User: The target is a putative NUDIX hydrolase, possibly just one domain of it: MRYSNPTPTVDIILQQGSKVLMIRRKKDPFKGQLALPGGFVNEGETAEDAMKREAMEETSLEVEPIDILGVYSDPRRDPRKHIMSVVFVGIIIGGSGKAGDDAEGIEWVELADIERQQFAFDHITILRDYKKWKASGGTFWSTKRRNE

The starting design is a 74-residue minibinder: SLTMEELKALIVILTLVGLQQAGYNEEGYRRTYREIIRLINGMNLPDDEREELHQVVDRVFTEVIRANKAEEAQ

Computed backbone of the complex, before any changes:
Amino acid sequence: MRYSNPTPTVDIILQQGSKVLMIRRKKDPFKGQLALPGGFVNEGETAEDAMKREAMEETSLEVEPIDILGVYSDPRRDPRKHIMSVVFVGIIIGGSGKAGDDAEGIEWVELADIERQQFAFDHITILRDYKKWKASGGTFWSTKRRNE
Amino acid sequence: SLTMEELKALIVILTLVGLQQAGYNEEGYRRTYREIIRLINGMNLPDDEREELHQVVDRVFTEVIRANKAEEAQ
């Protein structure tokens, strides 16, 4: 195809109790900051398949999609290239990790404390939207006004 | 007025009934979750009580989905 397109990815919100699951980044950009588990959508899979696969690969957790929080597509959200993300809310249904156990690279973060953490990309915005979604529902995208 | 324990019991029952009616599949899970969360949010509870009920919903979904997947594997 002659057209240049943004790369599709997924990111995954997994909450257990009062905490959400994050990955501590080991590489630039945003080395040492927290990010949601996620990754590229591969040829031949749906976004929900990518969500399940990435959760297993990155966190060893089996998850079920419950909803789509929104689409995050600001062209500058990833400093490396134009990346868009479909963000899923999931339920943990199996696997080896649990809240309170931090495997290498995995951290469980109090949802109430997100403003005191450093997040990669636009993931702080995603988590703020998730708190709103938990409180009042809705669907979120890059032009949605967040002060209203 | 209902106690928090009575609210939790009600939410469990409504979630289970909702899942039975909507089906034990991704579409049914999504629709039931949205409906129950909307119901809880419409109660205008204090934030801590609302979050407590959300956690009950999450636990019920975890157990039902696990049970359904175990049954499918037989």

Where does it sit?

Advisor: Its second and third helices lie across target strands bearing the hydrophobic Ile66, Ile91 and Ile93 and the acidic Glu64 and Asp67. Around these are the target's Glu48 and Lys52, its Trp133 and Lys134, and a loop containing Gly17 and Ser18. All structures and binding outcomes here are computed, and none has been measured.

User: The binder's Glu26 forms a salt bridge with target Lys52 but sits near Glu48 and Glu64. Is Glu26Lys expected to increase affinity?

Advisor: No change is expected. Lysine pairs with target Glu48, perhaps just trading one salt bridge for another. The starting design remains the baseline, the best so far, on which each variant is built.

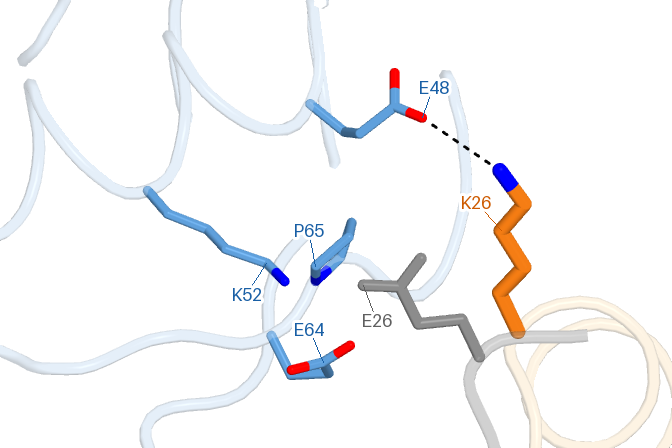
Glu26Lys near target Glu48, Lys52 and Glu64, with the old side chain gray, the new one orange and target residues blue. The close-ups each come from a single predicted structure, whose polar contacts are dashed; the discussion ignores those that don't recur across predictions.

User: Binder Ile37 grazes target Lys134, and Glu51 hydrogen-bonds to target Gln15. If I introduce Ile37Leu+Glu51Leu, does binding go down?

Advisor: No, predicted binding goes up, and both edits enter the baseline. Leu37 rests against target Trp133 and Lys134, Leu51 meets Ser18, and the binder's Tyr33 gains a hydrogen bond to Lys134. Closer packing may explain it, though neither edit can be credited alone.

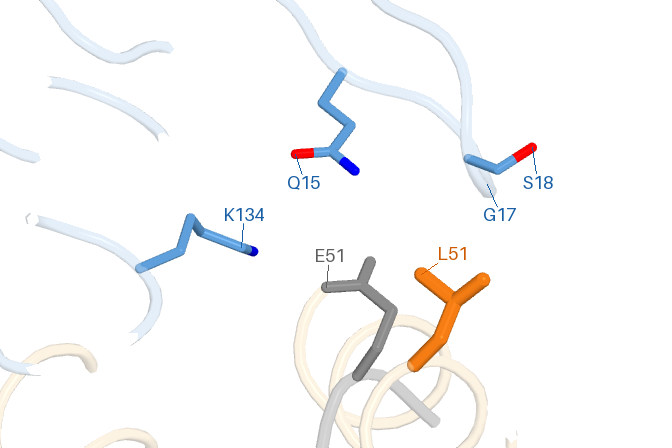
Glu51Leu beside target Gln15, Gly17, Ser18 and Lys134.

User: Binder Glu26 still pairs with target Lys52, and Leu37 touches Trp133 and Lys134. Is Glu26Asn+Leu37Trp a gain-of-affinity change?

Advisor: No, it sharply reduces predicted affinity. Asn26 only brushes target Glu64, Trp37 keeps just Lys134, and the binder's Tyr33 and Asn41 lose hydrogen bonds to Lys134 and Ala135. The bulky ring may crowd this edge, but the lost salt bridge could also matter.

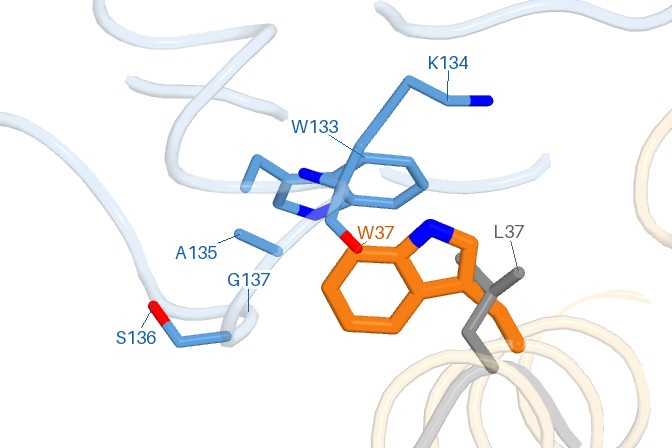
Leu37Trp by the target stretch from Trp133 to Gly137.

User: Binder Lys69 bridges to target Glu64 and lies against Ile93. Verdict on Lys69Glu?

Advisor: Strongly detrimental, by prediction. The glutamate lands near target Glu62 and Glu64, so repulsion probably replaces attraction. The salt bridge from binder Glu26 to Lys52 also disappears.

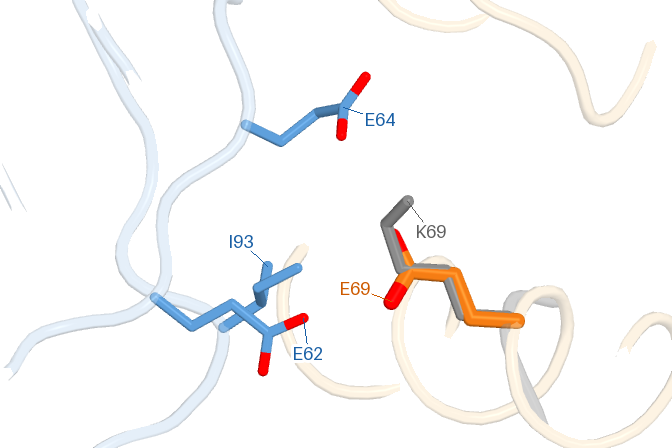
Lys69Glu near target Glu62, Glu64 and Ile93.

User: Binder Tyr33 sits against target Ile66 and Trp133 and hydrogen-bonds to Lys134. In short, what is the expected effect of Tyr33Phe?

Advisor: It is expected to diminish binding. Phenylalanine keeps both packing partners but has no hydroxyl for Lys134, which suggests that the polar tip contributes. Binder Asp58 also loses touch with Ile91.

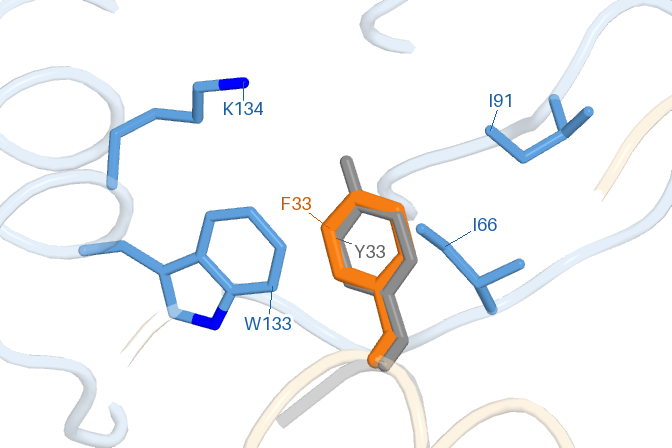
Tyr33Phe among target Ile66, Ile91, Trp133 and Lys134.

User: Binder Thr62 hydrogen-bonds to the backbone of target Ile92. Hypothetically, would Thr62Asp make binding worse or better?

Advisor: Far worse in the prediction, with no reliable placement of the binder. Aspartate cannot donate a hydrogen bond as threonine's hydroxyl can, and burying a charge beside these isoleucines is probably costly.

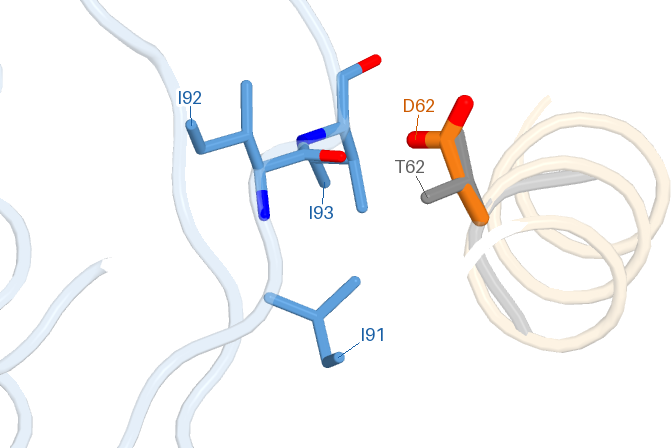
Thr62Asp, laid onto the earlier design's pose, by target Ile91, Ile92 and Ile93.

User: Binder Asp58 nestles against target Ile91. Is Asp58Glu expected to increase affinity?

Advisor: No, a large decrease is expected. Glutamate merely skims target Gln15, Gln16, Gly17 and Lys134, and binder Tyr33 loses its hydrogen bond. The charge is the same, so the extra length is the likely problem.

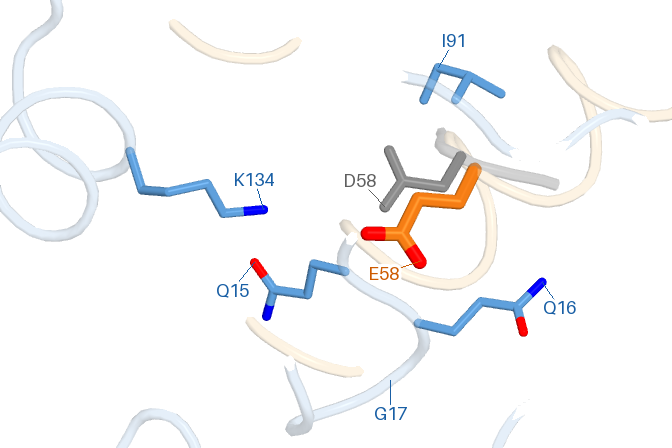
Asp58Glu near target Gln15, Gln16, Gly17, Ile91 and Lys134.

User: Back to binder Glu26, paired with target Lys52 and close to Glu48 and Glu64. With Glu26Arg, does binding drop?

Advisor: No, it is predicted to rise, and Arg26 joins the baseline. It leans on target Glu48 and forms salt bridges with both Glu48 and Glu64, despite the nearby Lys52. Lysine paired only with Glu48 in the starting design, so arginine's reach and broad charged tip may matter beyond charge alone.

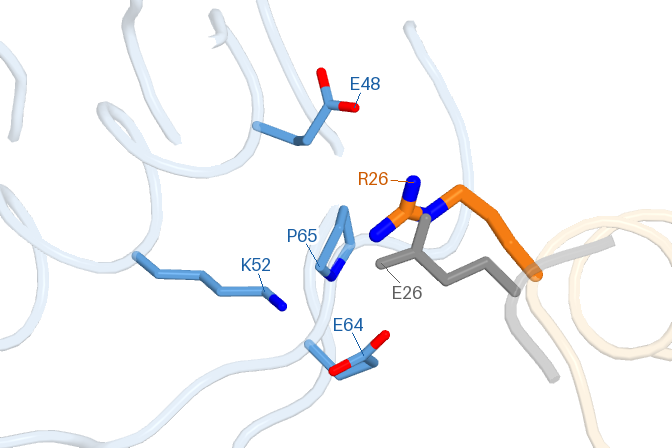
Glu26Arg among target Glu48, Lys52, Glu64 and Pro65.

User: Binder Tyr33 still contacts target Ile66, Trp133 and Lys134. Does Tyr33Ile gain affinity?

Advisor: No, predicted affinity falls steeply, and the binder finds no convincing pose. Phenylalanine cost less, suggesting that a short, branched chain cannot fill the space a flat ring occupies.

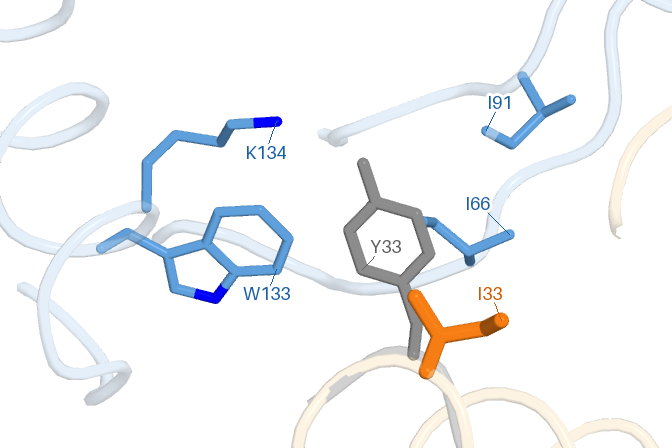
Tyr33Ile, laid onto the earlier design's pose, with target Ile66, Ile91, Trp133 and Lys134.

User: Take that same tyrosine together with binder Leu51, which touches target Ser18. Verdict on Tyr33His+Leu51His?

Advisor: Detrimental, as modelled. His33 keeps target Ile66 and Trp133 but misses the bond to Lys134, while His51 has no lasting contact. That fits a smaller ring partly replacing tyrosine, though either edit could be responsible.

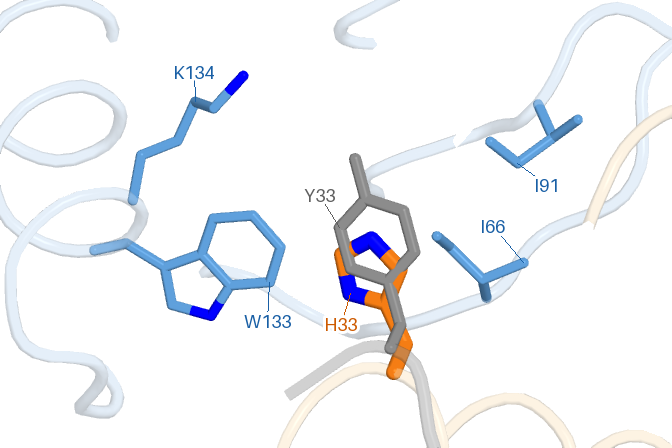
Tyr33His among target Ile66, Ile91, Trp133 and Lys134.

User: Binder Arg59 makes no consistent contact with the target. What is the expected effect of Arg59Asp?

Advisor: It is expected to enhance binding, so it is carried forward. Asp59 stays clear of the target too. Nearby, binder Gln55 trades packing on Gly17 for a hydrogen bond to its backbone, and Asp58 regains Ile91, while Arg30 leaves Ile66. The effect seems indirect, and the contacts do not settle its cause.

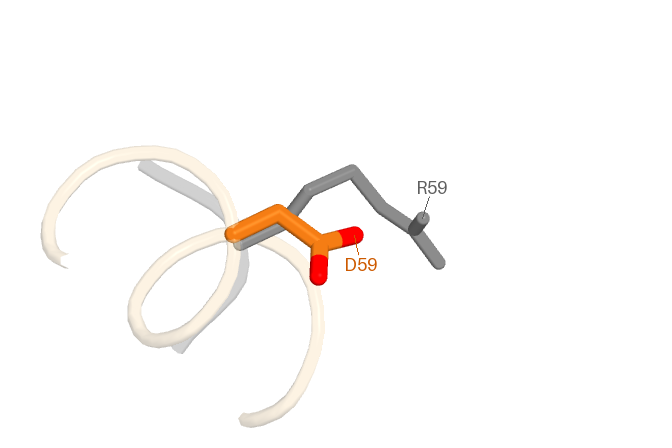
Arg59Asp, with no target residue close enough to draw.

User: Binder Arg38 also lacks a steady partner on the target. Would Arg38Asp be better or worse?

Advisor: Neither, by prediction, so the baseline stands. Asp38 makes no lasting contact. Binder Tyr33 loses its bond to target Lys134 while Arg34 gains one to that residue's backbone, possibly compensating.

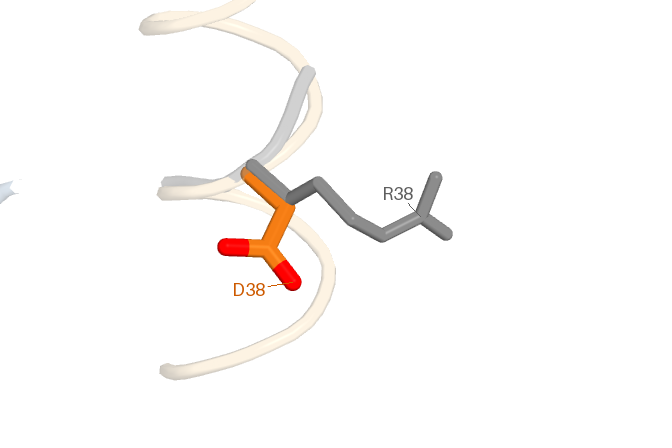
Arg38Asp, with no target residue within drawing range.

User: Binder Ala67 is off the interface. Is Ala67Glu expected to raise affinity?

Advisor: No change is expected, and it is not kept. Binder Arg26 loses some packing against target Glu48, but the glutamate itself finds no partner, which probably explains the tolerance.

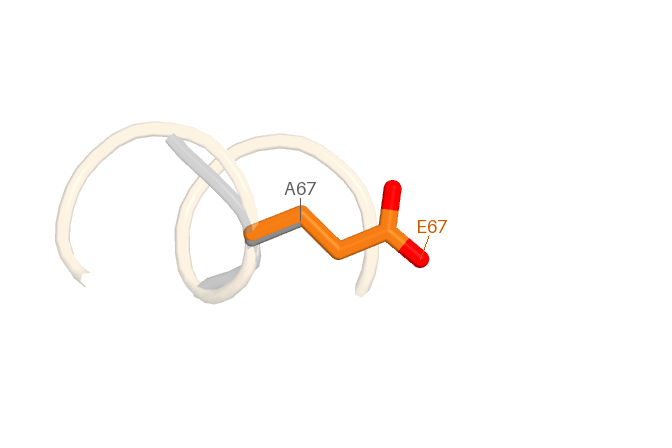
Ala67Glu, with no target residue near enough to show.

User: Binder Ile40 has no regular target contact either. If I introduce Ile40Val, does binding go down?

Advisor: No, predicted binding holds steady, and the baseline keeps isoleucine. Valine is likewise out of contact, so trimming one carbon seems to leave the interface alone.

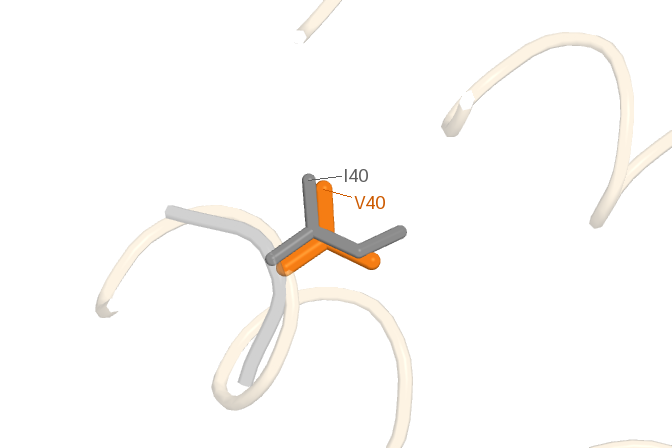
Ile40Val, with no target residue close enough to appear.

User: Binder Arg30 lies against target Asp67 and forms a salt bridge with it. Is Arg30Glu a gain-of-affinity edit?

Advisor: No, it greatly reduces computed affinity. Glu30 sets a negative charge beside target Asp67, most likely turning a favorable pair into a repulsive one.

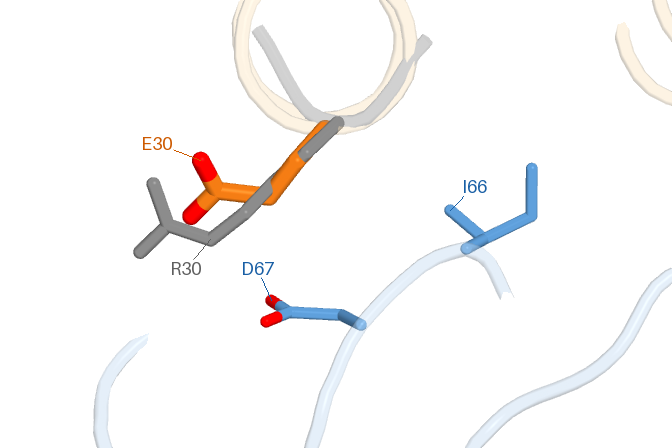
Arg30Glu beside target Ile66 and Asp67.

User: Binder Lys69 pairs with target Glu64 and touches Ile93, but now also sits near Lys52. Verdict on Lys69Gln?

Advisor: Predicted to be neutral, so lysine stays. Glutamine hydrogen-bonds to target Glu64 and avoids the like charge of Lys52. Given the glutamate result, this position seems to need a partner for Glu64, though not necessarily a charged one.

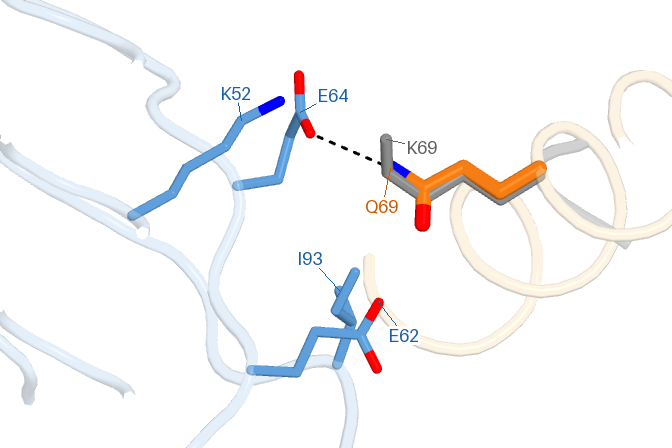
Lys69Gln near target Lys52, Glu62, Glu64 and Ile93.

User: Binder Ile65 fits against target Glu64 and Ile93. What should I expect from Ile65His?

Advisor: It is expected to diminish binding severely, and no dependable complex emerges. A rigid, polar ring probably suits this spot poorly compared with a hydrophobic chain that can settle against Ile93.

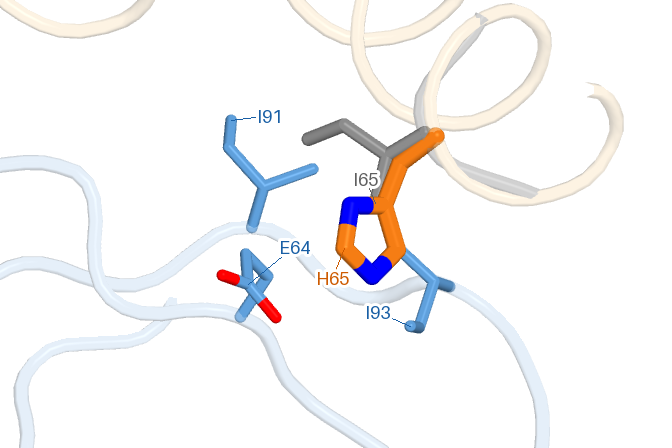
Ile65His, laid onto the earlier design's pose, by target Glu64, Ile91 and Ile93.

User: Binder Asp58 contacts target Ile91 in a baseline that now includes Arg26 and Asp59. Would Asp58Glu be worse or better here?

Advisor: Worse, by prediction, though less drastically than before. Glutamate only grazes target Ile91 and Lys134, and binder Phe61 loses its hold on Ile91. Again, the longer chain seems to disturb the fit.

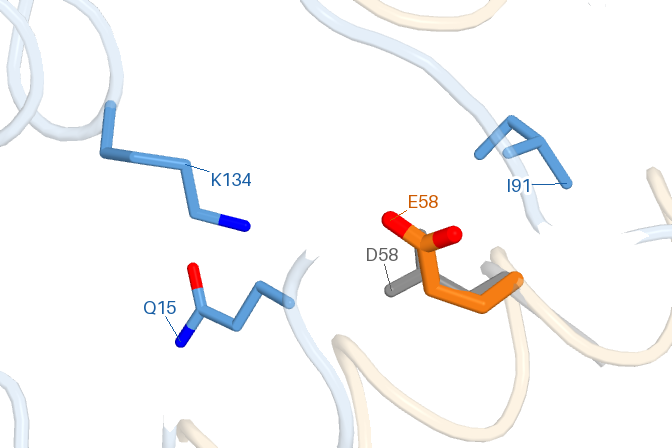
Asp58Glu near target Gln15, Ile91 and Lys134.

User: Binder Gln55 hydrogen-bonds to the backbone of target Gly17, and Asp58 rests on Ile91. Is Gln55Glu+Asp58Asn expected to increase affinity?

Advisor: No, a decrease is expected. Both new residues keep those contacts, but binder Tyr33 loses its bond to Lys134 and Phe61 slips off Ile91. Moving the negative charge may unsettle this region, although the two edits cannot be separated.

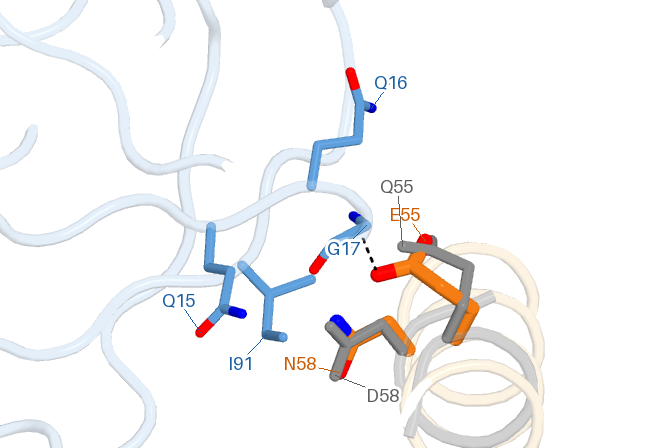
Gln55Glu+Asp58Asn near target Gln15, Gln16, Gly17 and Ile91.

User: Which design comes out best overall?

Advisor: The one carrying Glu26Arg+Ile37Leu+Glu51Leu+Arg59Asp, which is predicted to bind far better than the start and has a confidently modelled interface: SLTMEELKALIVILTLVGLQQAGYNREGYRRTYREILRLINGMNLPDDERLELHQVVDDVFTEVIRANKAEEAQ

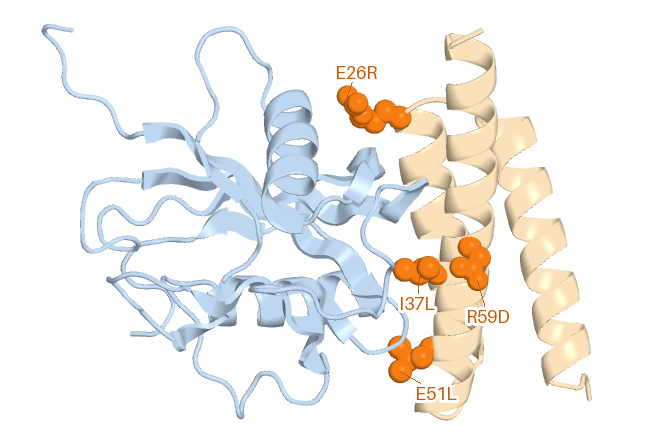
The final complex, with the target pale blue, the binder pale orange and side chains that differ from the start as orange spheres.

User: So what does this target want from a binder?

Advisor: The predictions favor a close-fitting center. On the binder, that means tyrosine at 33 against target Ile66, Trp133 and Lys134, hydrophobic isoleucine at 65 against Ile93, threonine at 62 bonding to the Ile92 backbone, and short aspartate at 58 beside Ile91.

Facing the target's acidic residues, they favor arginine at binder position 26 for Glu48, arginine at 30 for Asp67, and lysine or glutamine at 69 for Glu64. Leucines at 37 and 51 help as a pair, and aspartate at 59 helps without direct contact. Positions 38, 40 and 67 tolerate the edits tried.

They argue against acidic side chains at binder positions 30, 62 and 69, a longer chain at 58, histidine at 65 and, above all at 33, losing the aromatic ring. Tryptophan at 37 is also suspect, though it appears only alongside another edit.